# Designing a nanobody against a DUF6508 domain-containing protein

The target, a DUF6508 domain-containing protein from Carnobacterium divergens: MELDKKLVKNRLISFEKIIIDAQSQEHIDLGLDEINNFFTALDATDFIEIFDYNKWVKSINFDINSSEALANLDFETLRKVITYHVRIDRFIEGHLEELIKNGYFLNFIKVLKNK

The starting nanobody, numbered sequentially along its chain: QVQLQESGGGLVQAGGSLRLSCAASERSFSIRAMGWFRQGPGKEREFAAAINRRGGLTYYADSVKGRFTISRDNDKNTVYLQMNSLKPDDTAVYYCAASRSFVVKFLPEEDQYNYWGQGTQVTVSS

Folding the sequences together gives this model.
């Protein structure tokens, strides 16, 4: 089933306030806080995709951790980047929390608005 | 390290009900979902049900949908599996599992789970 890019974009950008609020918190509980709804939406809209992210990450020519790199990515590459970070979080304690706190996900939303 | 302990297994007649419990040894902010798997005699282990930590999203295997209900009590770090209308084919060892992943669409996959319980036997007599 092909992704409805416009519908998914509109759904995800609606979380900007929740992401800003989470970024300002000293401690984030991804399992219980309202920010959970954003990550749930990434899954429910199929923005998170199935692919070999371990192989793919070895083939890219940009810094996947760089917030600034996001602006130059097309929509499909942006999906793969976000999928990668969401998928690896189960192996790295605090990974998504750090990306919220350092502004990575806020910048993702701002970039997504322009796609 | 999180340890999971299942309870509530036993022998029940077909058409009956059981409630399984799984207690986690500690509250962990990195655990974002829990699930139940089962392995019947001579079968591969299969997914039964999963729930995210907030409790708003649940997934069920087709074979148990409508008969089993997964729920959780965050204050007790405990997840439950209410099993109604039990059939002999539900006979299995039931395993509780916990995942650091919150991507619910992948929770039926065993490799998404970081911690596993020892299992509790459920036997449904005809």
């Amino acid at each position: 089933m092909e992704l409805d890019k416009k519908l998914v974009k509109n759904r995800l950008i609606s979380f900007e306030k929740i992401i800003i609020d989470a970024q300002s918190q000293e401690h984030i509980d991804l399992g219980l806080d309202e920010i959970n709804n954003f990550f749930t939406a990434l899954d429910a809209t199929d923005f998170i995709e199935i692919f070999d992210y371990n192989k793919w990450v070895k083939s890219i020519n940009f810094d996947i951790n760089s917030s600034e790199a996001l602006a130059n990515l097309d929509f499909e590459t942006l999906r793969k980047v976000i999928t990668y970070h969401v998928r690896i979080d189960r192996f790295i304690e605090g990974h998504l929390e750090e990306l919220i706190k350092n502004g990575y996900f806020l910048n993702f939303i701002k970039v997504l608005k322009n796609k | 390290q999180v340890q999971l302990q299942e309870s509530g297994g036993g022998l029940v007649q077909a058409g009956g009900s059981l409630r399984l419990s799984c207690a986690a040894s500690e509250r962990s902010f990195s655990i974002r979902a829990m699930g139940w798997f089962r392995q019947g005699p001579g079968k591969e282990r299969e997914f039964a049900a999963a729930i995210n930590r907030r409790g708003g999203l649940t997934y069920y295997a087709d074979s148990v949908k409508g008969r089993f209900t997964i729920s959780r009590d965050n204050d007790k770090n405990t997840v439950y599996l209410q099993m109604n209308s039990l059939k002999p084919d539900d006979t299995a060892v039931y395993y509780c599992a916990a995942s650091r992943s919150f991507v619910v669409k992948f929770l039926p996959e065993e490799d998404q789970y970081n911690y596993w319980g020892q299992g509790t036997q459920v036997t449904v007599s005809s």

All structures and outcomes here are model predictions, not experimental findings.

## The binding loops and the target's helices

What does R53W/F102Y/F106M/Q112E do to a starting design that the model cannot place reliably? The variant is predicted to bind far better and becomes the working design. In CDR3, Tyr102 hydrogen-bonds to the target's Asn36 and rests against Phe39 and Leu96. Met106 lies against the target's Ile50 and Arg87, while Glu112 forms salt bridges with Arg87 and Arg90. CDR2's Trp53 finds no lasting partner. Added hydrogen bonding and charge pairing plausibly help, but no single edit can take the credit.

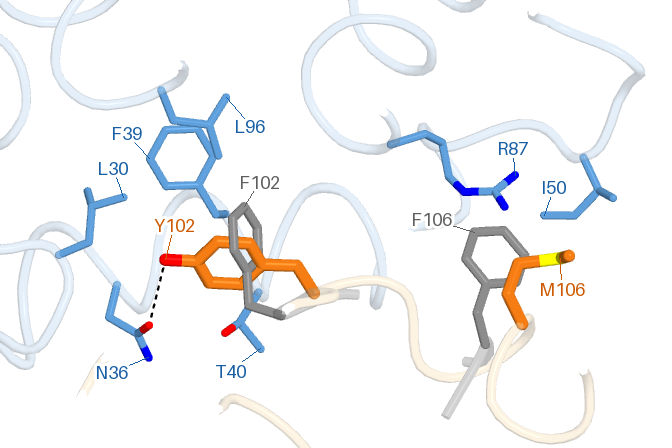
F102Y/F106M, with old side chains gray, new ones orange and target residues, including Asn36, Phe39, Ile50 and Arg87, blue. Each close-up shows one of several predicted models, with close polar atoms joined by dashes; the text follows the consensus of the predictions, so the two can differ.

How does R32Q/Y102S fare, changing Tyr102 and CDR1's Arg32, which pairs with the target's Asp89? It is far less likely to bind, by the model, and has no dependable pose. Glutamine lacks the charge and serine the ring, so either loss could matter.

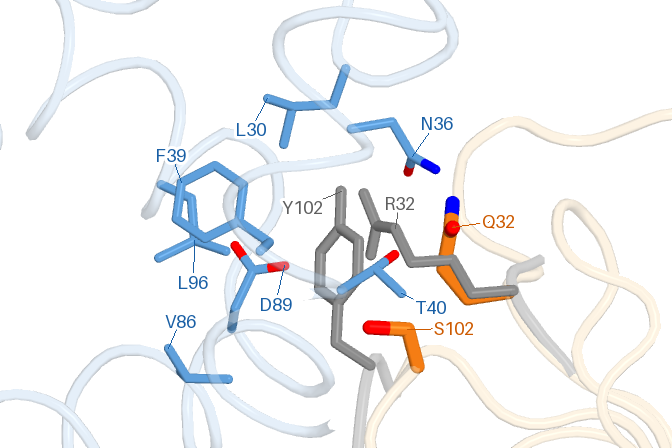
R32Q/Y102S laid onto the earlier pose, near the target's Asn36, Phe39 and Asp89.

What about R54S/Y102F/D111N/E112D? CDR2's Arg54 pairs with the target's Asp33, Tyr102 bonds to Asn36, Asp111 grazes Arg90, and Glu112 bridges to Arg87 and Arg90. Predicted binding is far worse, with no reliable placement. The missing hydroxyl, lost charges or shorter acid could each contribute.

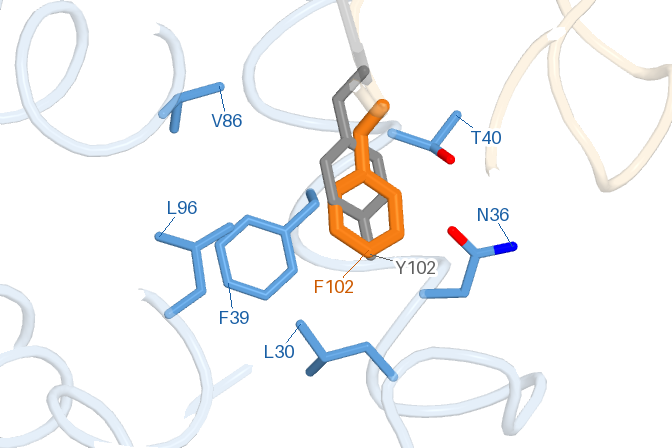
Y102F beside the target's Asn36, Phe39 and Leu96.

## CDR3 around the target's Arg87 and Arg90

Does D111E alone matter, given that Asp111 only brushes the target's Arg90? The variant is predicted to bind about as well, and the working design stays. Glu111 is just as peripheral, suggesting that extra length gains nothing here.

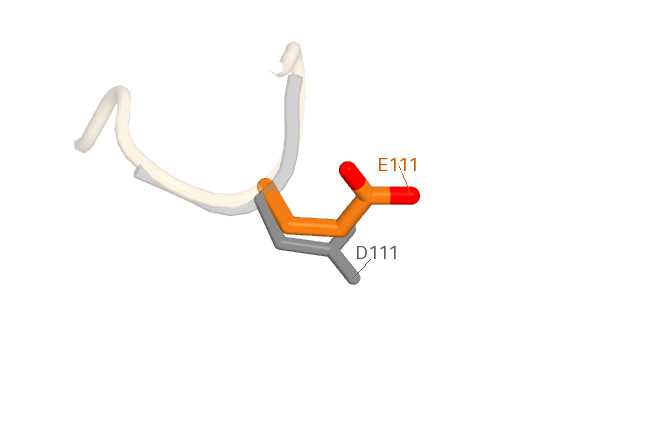
D111E, with no target residue close enough to be drawn.

What happens with R100D/D111Q? Beside Asp111's faint contact, Arg100 pairs with the target's Glu93, leans on Arg90 and hydrogen-bonds to the backbone of Asp89 and Arg90. The variant is predicted to bind worse. Asp100 forms a salt bridge with Arg90, and Gln111 stays marginal. Some contacts appear elsewhere, but the binder's Tyr102 and Asn114 lose their hydrogen bonds and Val103 leaves the target's Arg87. The new charge pair apparently cannot offset these losses.

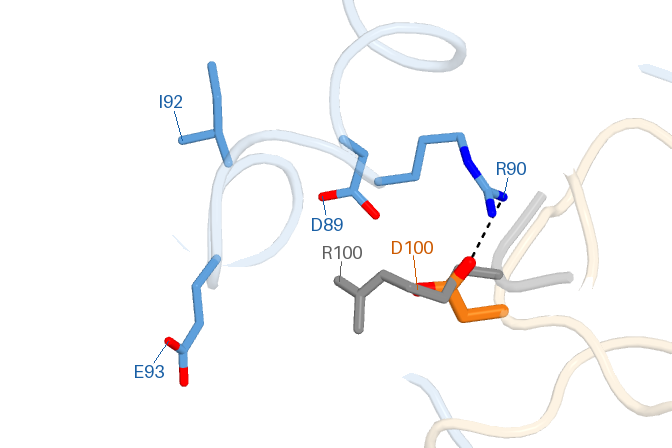
R100D near the target's Asp89, Arg90 and Glu93.

Where does S101D/V103G/V104T/N114F lead? Ser101 skims the target's Arg90, Val103 sits against Ile48 and Arg87, Val104's backbone bonds to Asp43, and Asn114 bonds to Arg90's backbone. By the model, binding is far less likely, and no clear pose emerges. Glycine may cost packing and loosen the loop, while phenylalanine has no side-chain hydrogen-bonding group, but the effects cannot be separated.

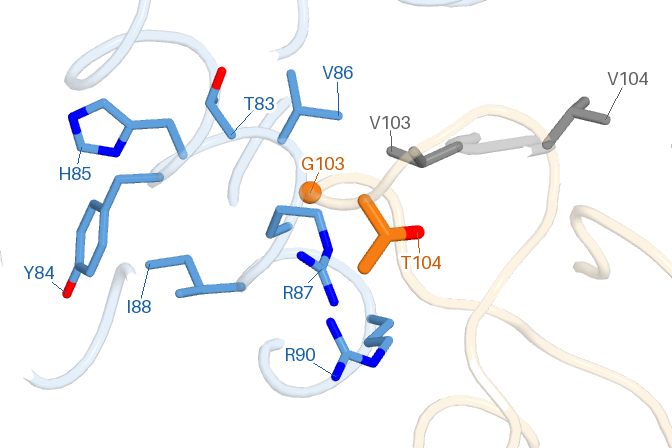
V103G/V104T laid onto the earlier pose, near the target's Val86, Arg87 and Arg90.

What is the effect of W53R/M106F/D111E/E112Q? Trp53 has no stable partner and Asp111 is peripheral, while Met106 contacts the target's Ile50 and Arg87, and Glu112 pairs with Arg87 and Arg90. This variant is predicted to bind far worse and cannot be placed reliably. It undoes the first trial except for Tyr102. Since D111E is neutral alone, the tyrosine seems insufficient without at least some of its companion edits.

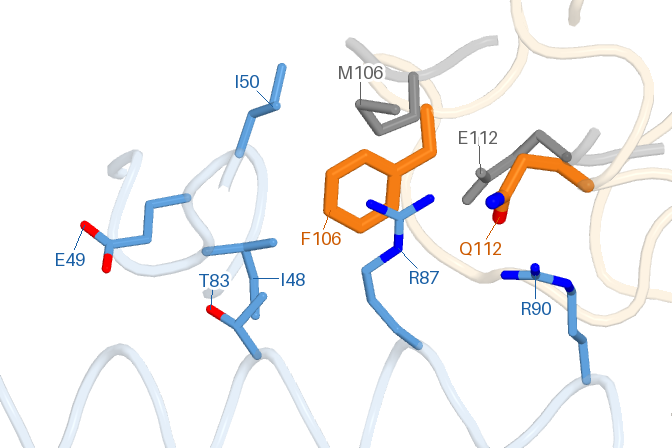
M106F/E112Q near the target's Ile50, Arg87 and Arg90.

## The target's Asp89 and the CDR3 contacts

What does R32Y do by itself, replacing the binder's partner for the target's Asp89? Binding becomes far less likely, by the model, and the pose is uncertain. This single edit shows that the position matters. Tyrosine, like glutamine earlier, is neutral, so the lost salt bridge is a likely cause.

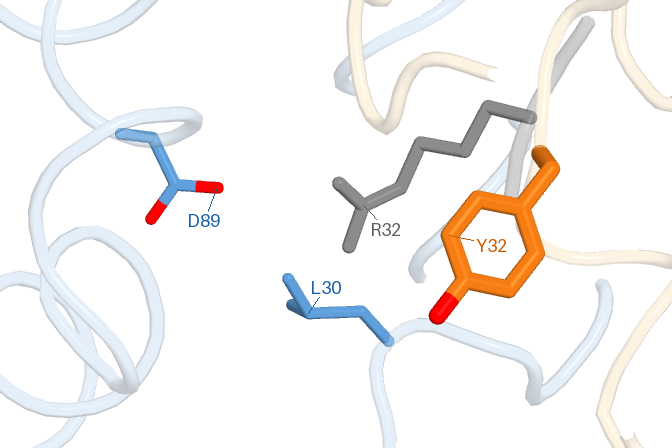
R32Y near the target's Leu30 and Asp89.

How does Y102F/V103D compare, where Tyr102 meets the target's Asn36, Phe39 and Leu96, and Val103 meets Ile48 and Arg87? It is predicted to bind far worse, without a settled pose. Besides the lost hydroxyl, a charge beside the target's nonpolar Ile48 may be costly, even with Arg87 nearby.

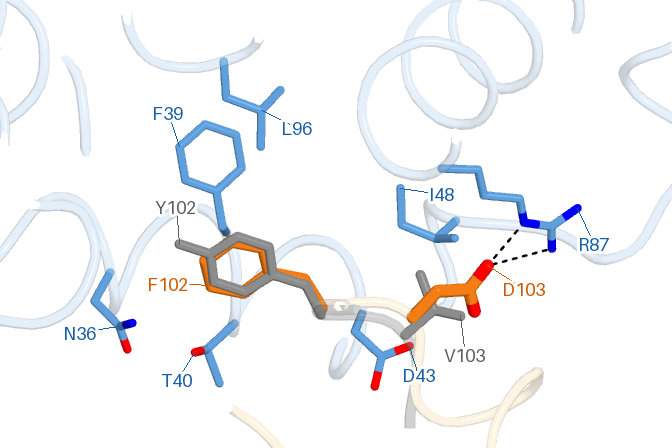
Y102F/V103D near the target's Asn36, Phe39, Ile48 and Arg87.

What follows from R100K/M106Y? Arg100 engages the target's Asp89, Arg90 and Glu93, and Met106 rests on Ile50 and Arg87. The pair is predicted to bind worse. Lys100 keeps only the packing with Arg90. Tyr106 spreads onto the target's Ile48, Glu49 and Thr83 and bonds to Glu49's backbone, yet the binder's Tyr102 loses its bond to Asn36 and Val103 leaves Arg87. The bulkier ring may shift the loop, though it is not tested alone.

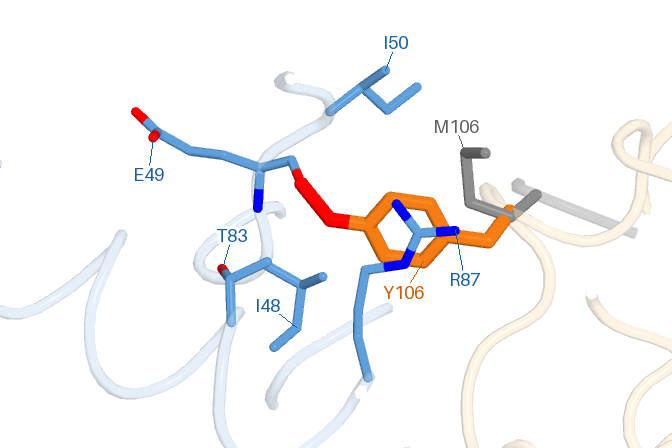
M106Y among the target's Ile48, Glu49, Ile50, Thr83 and Arg87.

## CDR1 and CDR2 near the target's Asn36

What comes of F29L/L57V? CDR1's Phe29 scarcely reaches the target's Gly31, and CDR2's Leu57 has no lasting contact. The variant is predicted to bind better and takes over as the working design. Leu29 settles against the target's Leu32, while Val57 remains unengaged. A closer nonpolar fit may explain the gain, although the edits come together.

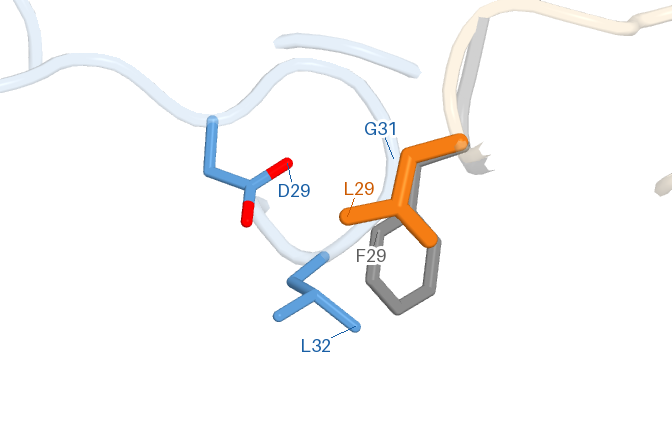
F29L near the target's Asp29, Gly31 and Leu32.

How does R54N/G56D perform? Arg54 now lies against the target's Asn36 and hydrogen-bonds to Asn37, while Gly56 has no regular partner. The result is more likely to bind, by the model, and is carried forward. Neither new residue holds a contact, but the binder's Trp53 gains packing with Asn36 and a hydrogen bond to Thr40, and Leu29 meets the target's Gly31. The benefit may be indirect, with CDR2 seating its tryptophan better.

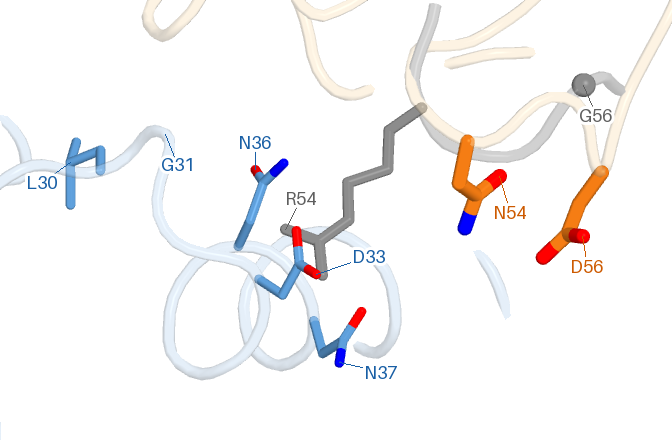
R54N/G56D near the target's Asp33, Asn36 and Asn37.

## The target's Asp89 to Glu93 and the Asn36 helix

What does R32Y/R100Y bring? Arg32 pairs with the target's Asp89, while Arg100 bonds to the backbone of Asp89 and Arg90 and lies against Arg90 and Glu93. Predicted binding is far worse, with no trustworthy pose. Positive charge disappears from beside the target's acids, but R32Y alone had a similar effect earlier, so Tyr100's share is unknown.

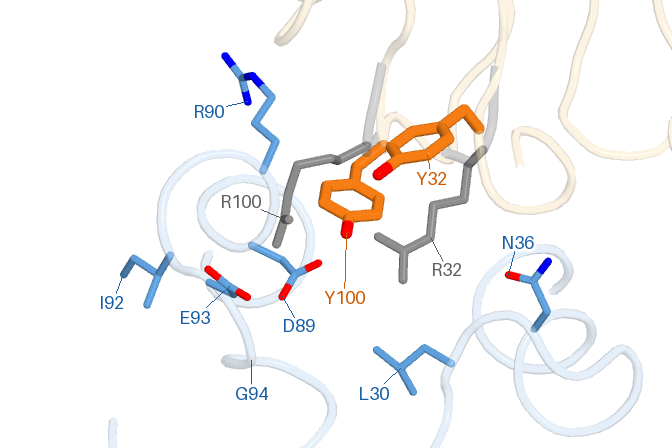
R32Y/R100Y laid onto the earlier pose, near the target's Asp89, Arg90 and Glu93.

What does W53R do alone, now that Trp53 covers the target's Asp33, Asn36 and Asn37 and bonds to Thr40? It leaves the design less likely to bind, by the model. Arg53 retains only Asn36, and the binder's Leu29 loses touch with Gly31. The broad indole ring, with its hydrogen-bond donor, seems to suit this helix face better than a flexible charged chain.

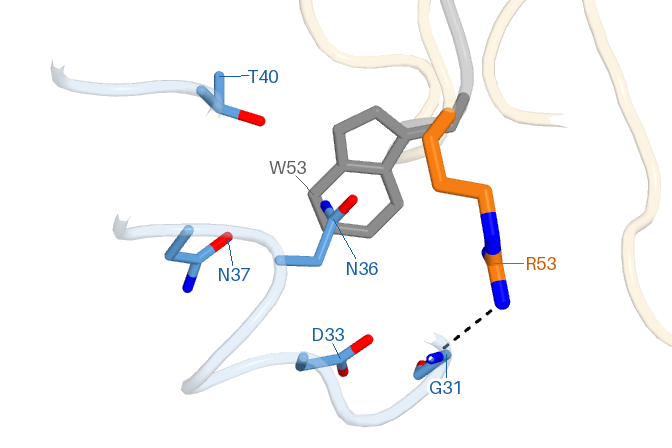
W53R beside the target's Asp33, Asn36, Asn37 and Thr40.

What about R100K alone, changing the arginine that bonds to the target's backbone at Asp89 and Arg90 and rests on Arg90 and Glu93? The variant is predicted to bind better and becomes the working design. Lys100 gives up the backbone bonds but stays against Arg90 and forms a salt bridge with Glu93, while the binder's Met106 regains contact with Arg87. Charge pairing may outweigh those bonds here. The earlier decline with R100K/M106Y could therefore reflect Tyr106 or the different background.

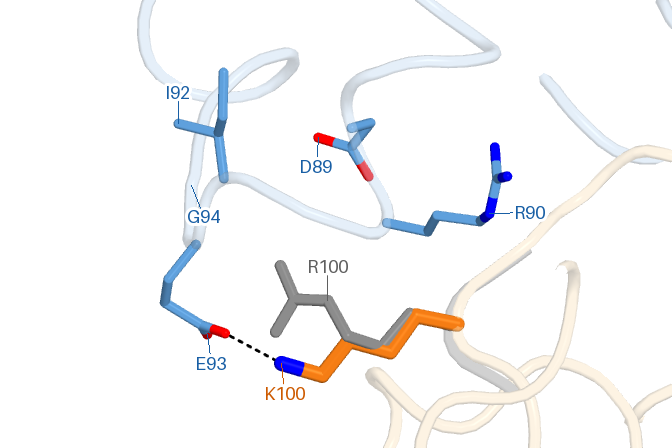
R100K near the target's Asp89, Arg90 and Glu93.

How does S30Y/Y102F turn out? CDR1's Ser30 grazes the target's Leu32, while Tyr102 bonds to Asn36 and nestles against Asn36, Phe39 and Leu96. The variant is predicted to bind worse. Tyr30 gains a hydrogen bond to the target's Glu97, and Phe102 keeps the packing but loses the bond to Asn36. The Trp53 bond to Thr40 and the Lys100 bridge to Glu93 also vanish. Every Y102F variant fares worse, which points to the hydroxyl, though that edit is never isolated.

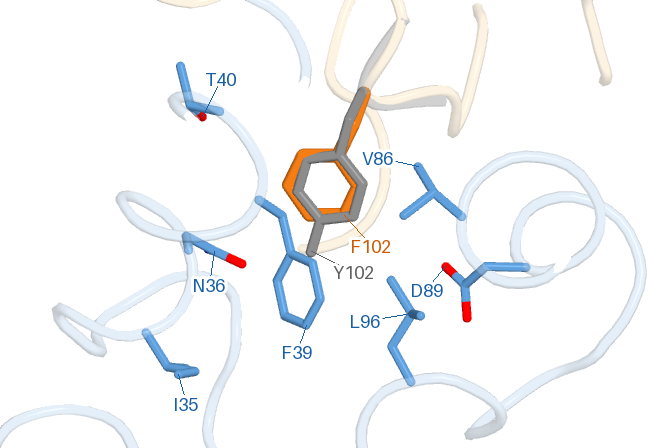
Y102F near the target's Asn36, Phe39 and Leu96.

## The whole interface

The best design carries F29L/R53W/R54N/G56D/L57V/R100K/F102Y/F106M/Q112E. It has a confidently modelled interface and is predicted to bind far better than the start.

Its sequence: QVQLQESGGGLVQAGGSLRLSCAASERSLSIRAMGWFRQGPGKEREFAAAINWNGDVTYYADSVKGRFTISRDNDKNTVYLQMNSLKPDDTAVYYCAASKSYVVKMLPEEDEYNYWGQGTQVTVSS

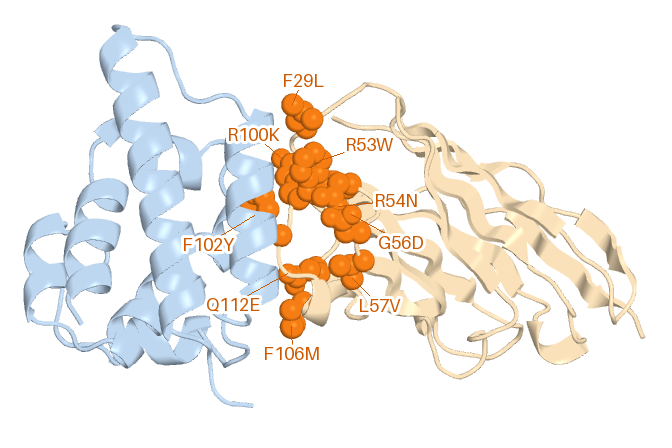
The final complex, with the target pale blue, the binder pale orange and side chains that differ from the start as orange spheres.

The predictions favor a binder that matches the target's charges: Arg32 for its Asp89, Lys100 for Glu93, Lys105 for Asp46, and Glu112 for Arg87 and Arg90. Along the target's Asn36 helix, they favor rings that can also hydrogen-bond, Trp53 and Tyr102, with nonpolar Leu29 against the target's Leu32. The binder's Val103 and Met106 supply modest nonpolar bulk at the target's Ile48, Ile50 and Arg87, while Val104's backbone bonds to Asp43 and Asn114 to Arg90's backbone.

Single edits give the firmest guidance: avoid tyrosine at binder position 32, prefer tryptophan to arginine at 53 and lysine to arginine at 100, and expect either acid to serve at 111. Combined edits suggest, less certainly, avoiding an acid at 100, glycine or an acid at 103, an aromatic ring at 106, and the loss of tyrosine at 102 or glutamate at 112.